Q: The target is thioredoxin from the PVC group, with this sequence: MLKEVKTNEEFESAIANGHVLVDFWAPWCGPCRMMGETIANEILPQMPELTVVKVNVDEAPVLASRFGVMSIPTLLCFSNGQKVAEFVGVTSAQEIKNAF

The starting binder is: NKVRRELEEFKREAQELLRLIKKYGLDKKNVEVVRFIIKLNSIANWLEELLKLKDSENYEELMREVLREYRDYLNELFREAREFIRREIRRQRQ

Computed backbone of the complex, before any changes:
């Protein structure tokens, strides 16, 4: 499942349960488009229970600031509301899967 | 090479603007500066990775395509960042 969130309330609801991959991105970010393709083509098909939360840093700067995001792409991995990993930069599908 | 030098100059400009933001403590001011920090860092990191793909004719063509697509965006971003920094420094001196 893939969701876009903009507010703290939406974000808290989205990460509360299960395995959640948070993807901080923006349209101007070429590498972010590559990361999105990896998520769609290599991760989601093999982890159908995974929820992907996309946060556009241009539309949700408060969320980006809350998590200290300094560059994009940045990925946060949550399991049942707890952050279990963080990746800065384009990250392989295997490394991301291993975080859960 | 001229394409490589232009990309290196864009990377250095992004890094210099980040240095100024930190030097004048602007990163502690508000959410607006966070947008510049994210953009400048992301651009600097991306250009650094692109420049590592040296010594290939295919990568020179890729670099030309990146410049064609992003030159105007980068120039506008740097102009906006410079204007923001100048305004905030002026406010600190008032």

A: All structures and binding effects here are model predictions, and none is an experimental finding.

Q: If you tried p.Tyr73Ser in the binder, what outcome would you anticipate?

A: A decline in predicted binding. Tyr73, in the binder's third helix, rests against Trp28 in a target loop, and serine loses that contact. The binder's Tyr70 also loses its hydrogen bond to the Trp28 backbone. New contacts elsewhere, including a salt bridge from binder Lys39 to target Asp58, apparently don't compensate. Tyrosine stays.

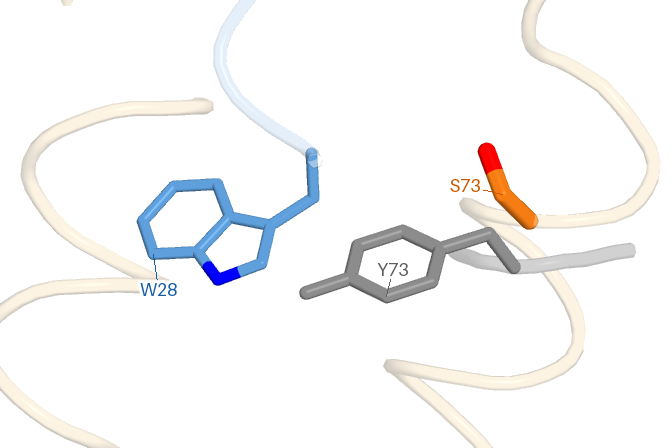
The p.Tyr73Ser site beside Trp28, with the old side chain gray, the new one orange and the target blue. Only one of the repeated predictions is pictured each time, with dashes for its possible hydrogen bonds; only those that persist from model to model count as bonds in the text.

Q: Any binding benefit from p.Trp46Thr?

A: None, it's a predicted liability. Trp46, in the binder's second helix, covers target Pro31, which threonine only grazes. The binder also loses Glu69's salt bridge to target Arg33 and Tyr70's bond to the Trp28 backbone. A broad ring probably suits proline's nonpolar surface better, and tryptophan stays.

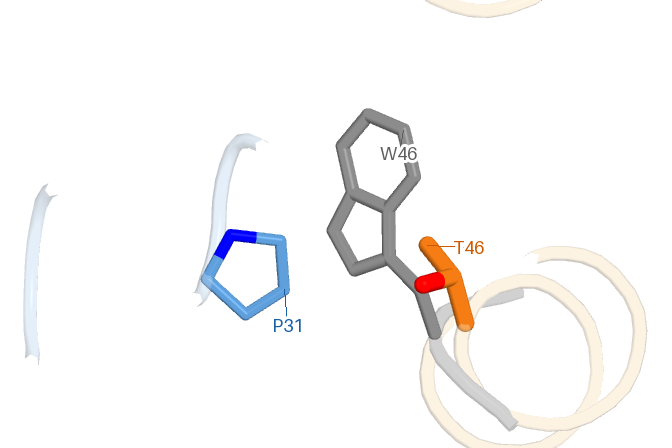
The p.Trp46Thr site with target Pro31.

Q: Does p.Ser42Trp raise, lower or preserve binding?

A: It lowers predicted binding sharply. Ser42, in the binder's second helix, nestles against target Trp28 and hydrogen-bonds to the backbone of target Ile72. With tryptophan, the binder can't be placed reliably, which suggests there is no room for such bulk.

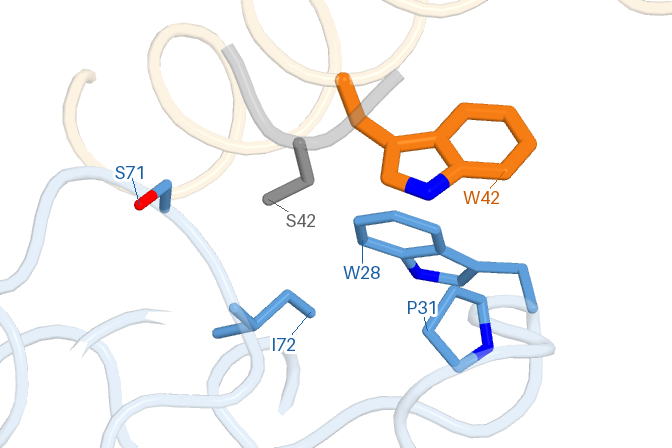
The p.Ser42Trp site with target Trp28, Pro31, Ser71 and Ile72.

Q: Could you tell me whether p.Ser42Ile tends to improve or spoil binding?

A: It tends to spoil it badly in the predictions, and the binder's position is again uncertain. Isoleucine is smaller than tryptophan, but it branches near the backbone and cannot make serine's hydrogen bond to target Ile72. Crowding, the missing bond or both could be responsible. Serine stays.

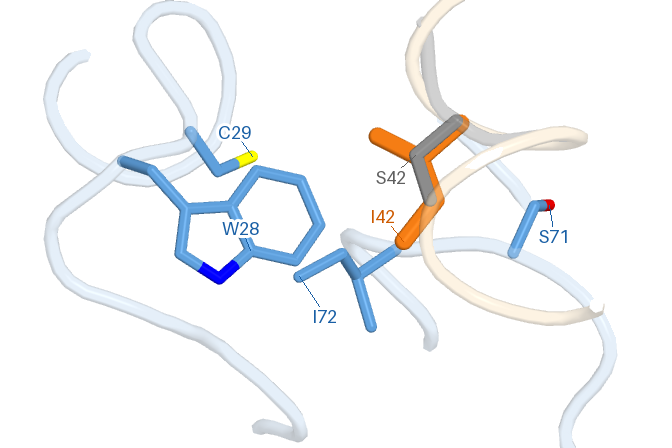
The p.Ser42Ile variant laid onto the earlier design's pose, with target Trp28, Cys29, Ser71 and Ile72.

Q: Does the binder bind better with p.Ile37Val?

A: No, it is predicted to bind about the same. Either side chain at this second-helix position leans on target Met70, so the extra carbon of isoleucine seems dispensable. With nothing gained, the starting binder remains the best design so far.

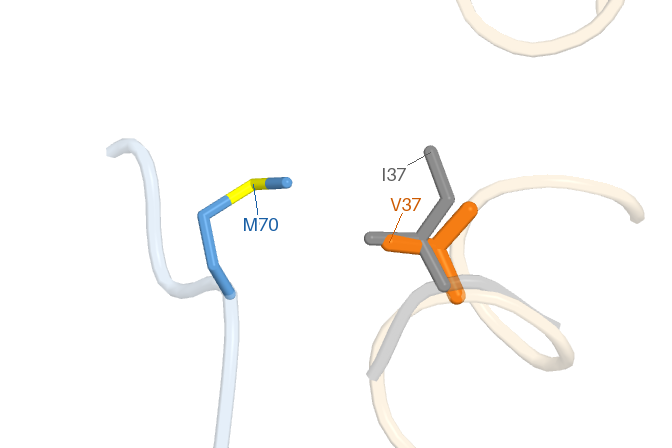
The p.Ile37Val site with target Met70.

Q: Would you expect p.Tyr70Val to destabilise the complex?

A: Yes, the model suggests so. From the binder's third helix, Tyr70 hydrogen-bonds to the target's Trp28 backbone and to Arg33. Valine is short and nonpolar, and makes no lasting contact. The salt bridge from binder Lys39 to target Asp58 appears, but is seemingly no substitute.

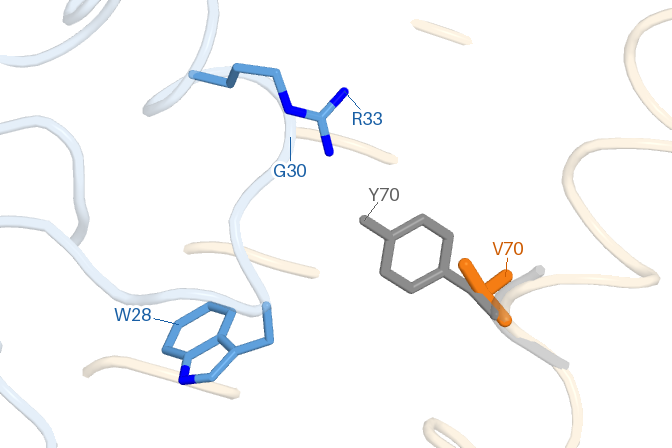
The p.Tyr70Val site with target Trp28, Gly30 and Arg33.

Q: What would you anticipate from p.Tyr70Trp?

A: A predicted decline. Tryptophan also fails to hold the target, and binder Glu69 loses its salt bridge to target Arg33. An aromatic ring alone appears insufficient here. Taken with valine, this points to the placement of tyrosine's hydroxyl, so Tyr70 stays.

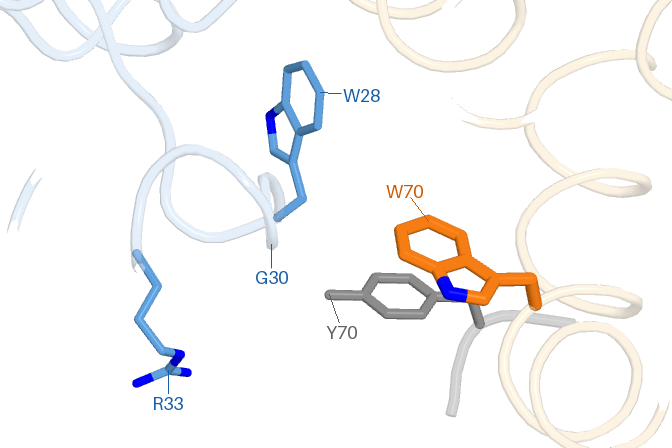
The p.Tyr70Trp site with target Trp28, Gly30 and Arg33.

Q: Any benefit from p.Tyr73Phe?

A: Yes, a predicted benefit. Phenylalanine keeps the contact with target Trp28 that serine lost, and drops only the hydroxyl. The contacts don't explain the gain, though it may help to avoid burying an unpartnered polar group. This becomes the best design so far.

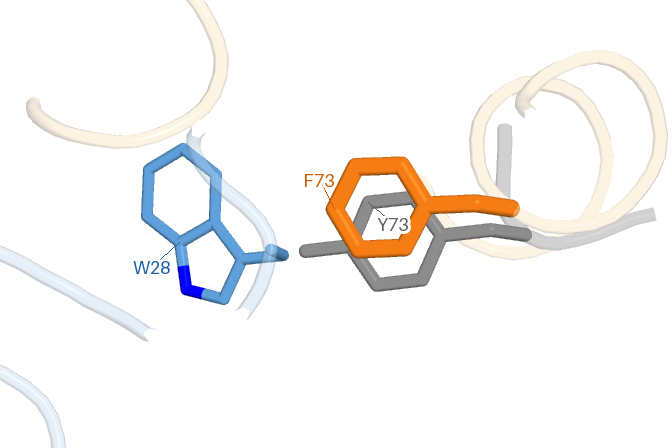
The p.Tyr73Phe site with target Trp28.

Q: Does p.Val34Ile raise, lower or preserve binding?

A: It raises predicted binding. In the best design so far, Val34 of the second helix makes no consistent contact with the target. Isoleucine reaches Pro61 and Ser65 on a target helix, and binder Arg35 now meets Pro61 too. The extra carbon probably fills a gap, and Ile34 is carried forward with Phe73.

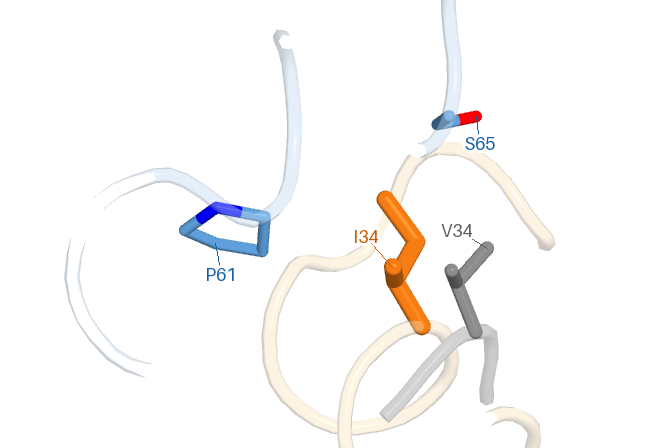
The p.Val34Ile site with target Pro61 and Ser65.

Q: Does p.Asn41Gly tend to improve or spoil binding?

A: It tends to improve it, according to the model. Asn41, in the binder's second helix, hydrogen-bonds to the target's Met70 backbone and lies against Ser71. Glycine only brushes these residues, and binder Ser42 loses its own contact with Ser71. Such losses don't account for a gain, although removing the side chain might let the helix settle more comfortably. Gly41 joins the best design so far.

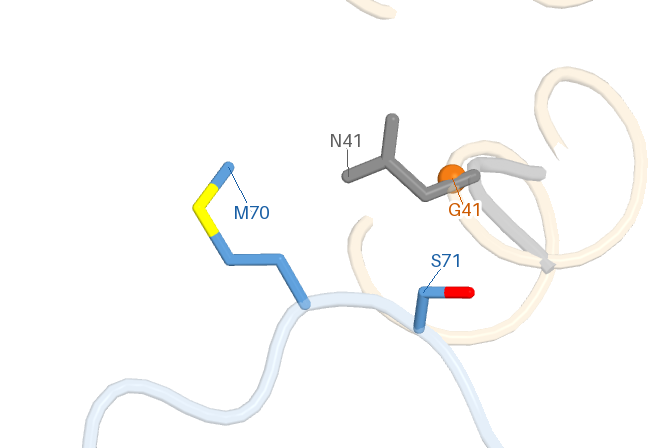
The p.Asn41Gly site with target Met70 and Ser71.

Q: Does the binder bind better with p.Arg12Glu?

A: No, the prediction is about the same. Neither residue engages the target from this spot in the binder's first helix, which probably explains why even reversing the charge matters little. Arginine stays.

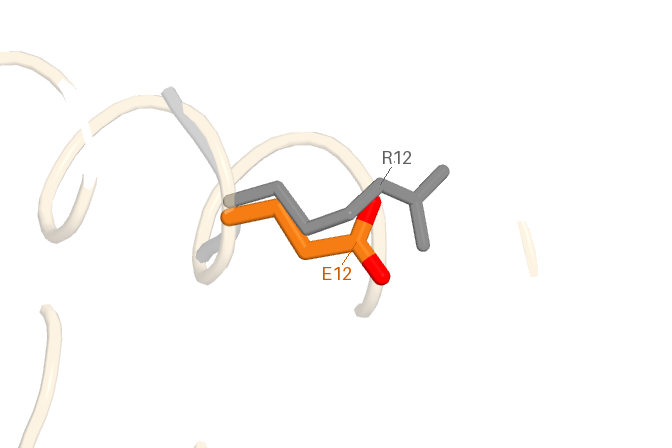
The p.Arg12Glu site, with no target residue close enough to draw.

Q: Would you expect p.Lys23Arg to destabilise the complex?

A: No, its predicted stability is much the same. This swap keeps a positive charge in the first helix, and neither side chain has a regular partner on the target. Lysine stays.

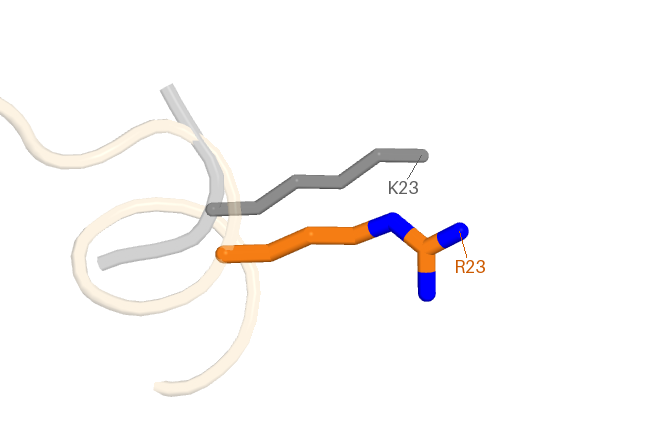
The p.Lys23Arg site, with no target residue near enough to show.

Q: What outcome would you anticipate for p.Lys28Leu?

A: Essentially no predicted change. The binder's Lys28 sits in a loop and only skims target Ser65, as does leucine. A nonpolar side chain seems to have little to bury itself against here, so the mutation isn't kept.

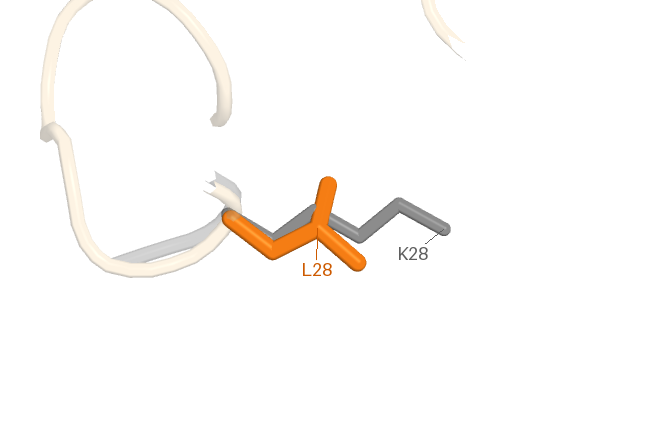
The p.Lys28Leu site, with no target residue within drawing range.

Q: Any binding benefit from p.Ile89Val?

A: Neither benefit nor harm is predicted. This position lies late in the binder's third helix, and neither side chain holds on to the target. Trimming a carbon there appears irrelevant to the interface, and isoleucine stays.

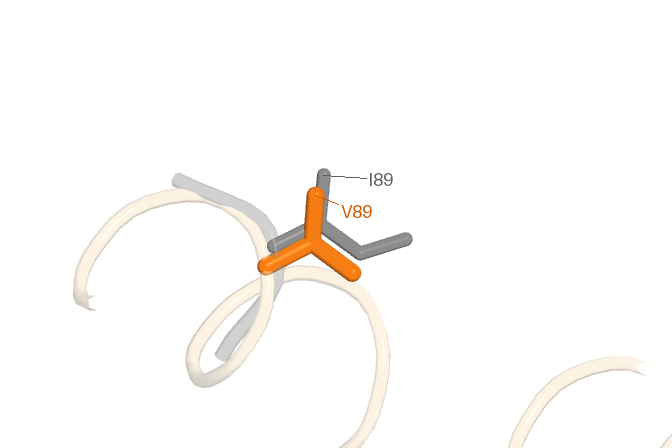
The p.Ile89Val site, with no target residue close enough to appear.

Q: Does p.Ser42His raise, lower or preserve binding?

A: It lowers predicted binding greatly, leaving no trustworthy arrangement of the complex. Histidine can form hydrogen bonds, but its ring probably can't fit where serine sits between target Trp28 and the Ile72 backbone.

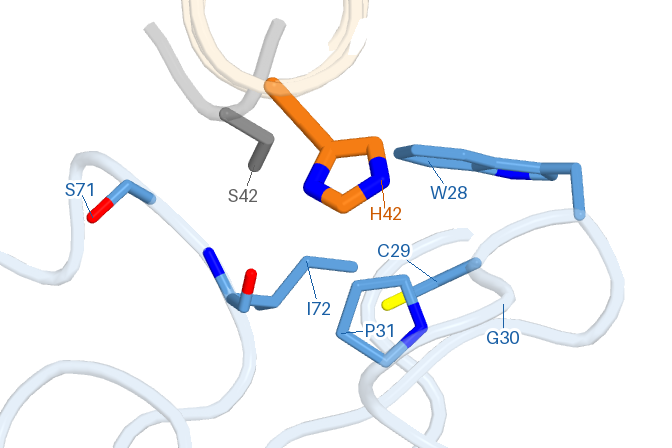
The p.Ser42His site with target Trp28, Cys29, Gly30, Pro31, Ser71 and Ile72.

Q: Does p.Phe73Gln tend to improve or spoil binding?

A: It is predicted to spoil it. Glutamine gives up the contact with target Trp28, and binder Tyr70 loses its hydrogen bonds to the backbone of target Trp28 and Gly30. Serine here had a similar effect, so an aromatic ring at 73 may both cover Trp28 and steady Tyr70. Phenylalanine stays.

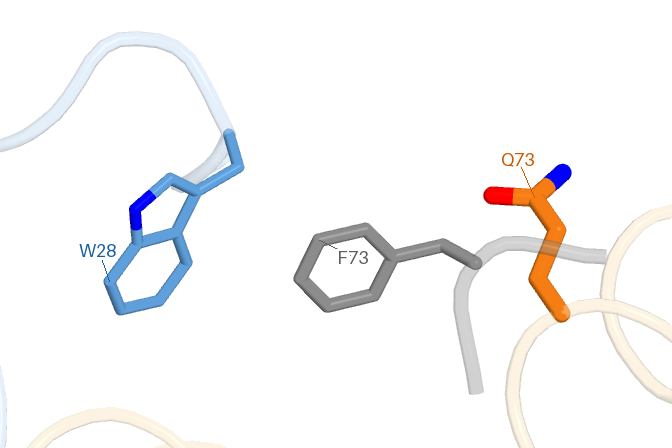
The p.Phe73Gln site with target Trp28.

Q: Does the binder bind better with p.Ser42Asn?

A: No, it is predicted to bind far worse, and its placement is once more unreliable. Even this modest polar side chain can't stand in for serine against target Trp28 and Ile72. Every replacement tried is larger than serine, so tight space is the simplest inference, though the hydroxyl's bond may matter too.

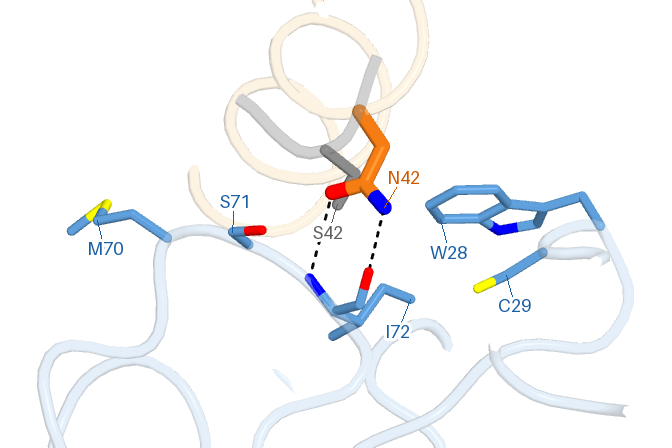
The p.Ser42Asn site with target Trp28, Cys29, Met70, Ser71 and Ile72.

Q: Which design is best overall?

A: The one carrying p.Val34Ile+p.Asn41Gly+p.Tyr73Phe. It is predicted to bind far better than the starting binder, and its interface is modelled with confidence. Its sequence is: NKVRRELEEFKREAQELLRLIKKYGLDKKNVEVIRFIIKLGSIANWLEELLKLKDSENYEELMREVLREYRDFLNELFREAREFIRREIRRQRQ

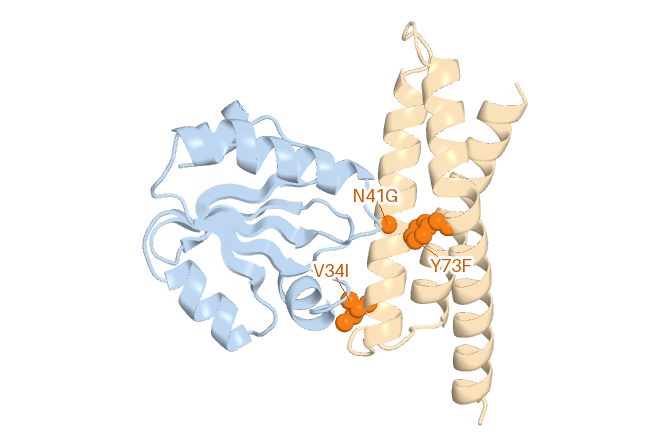
The whole final complex, with the target pale blue, the binder pale orange and the side chains that differ from the start as orange spheres.

Q: What does this target want from a binder?

A: The predictions favor surrounding the target's Trp28, here with the binder's Ile38, Lys39, Ser42, Trp46 and Phe73. Position 42 suits a small serine that bonds to the target's Ile72 backbone. Position 46 suits a broad ring over target Pro31, position 73 an aromatic ring, preferably phenylalanine, and position 70 a tyrosine that bonds to the backbone of target Trp28 and Gly30.

Along the second helix, they favor isoleucine at 34 against target Pro61, Val62 and Ser65, either isoleucine or valine at 37 against target Met70, and glycine over asparagine at 41. Binder Val31 and Arg35 also meet target Pro61, and binder Asn45 bonds to target Ser71, though these positions and 38 and 39 remain unvaried.

Above all, the predictions argue against a larger side chain at 42, and also against losing the rings at 46 and 73 or replacing Tyr70. The swaps at binder positions 12, 23, 28 and 89, which have little or no contact with the target, offer no predicted gain.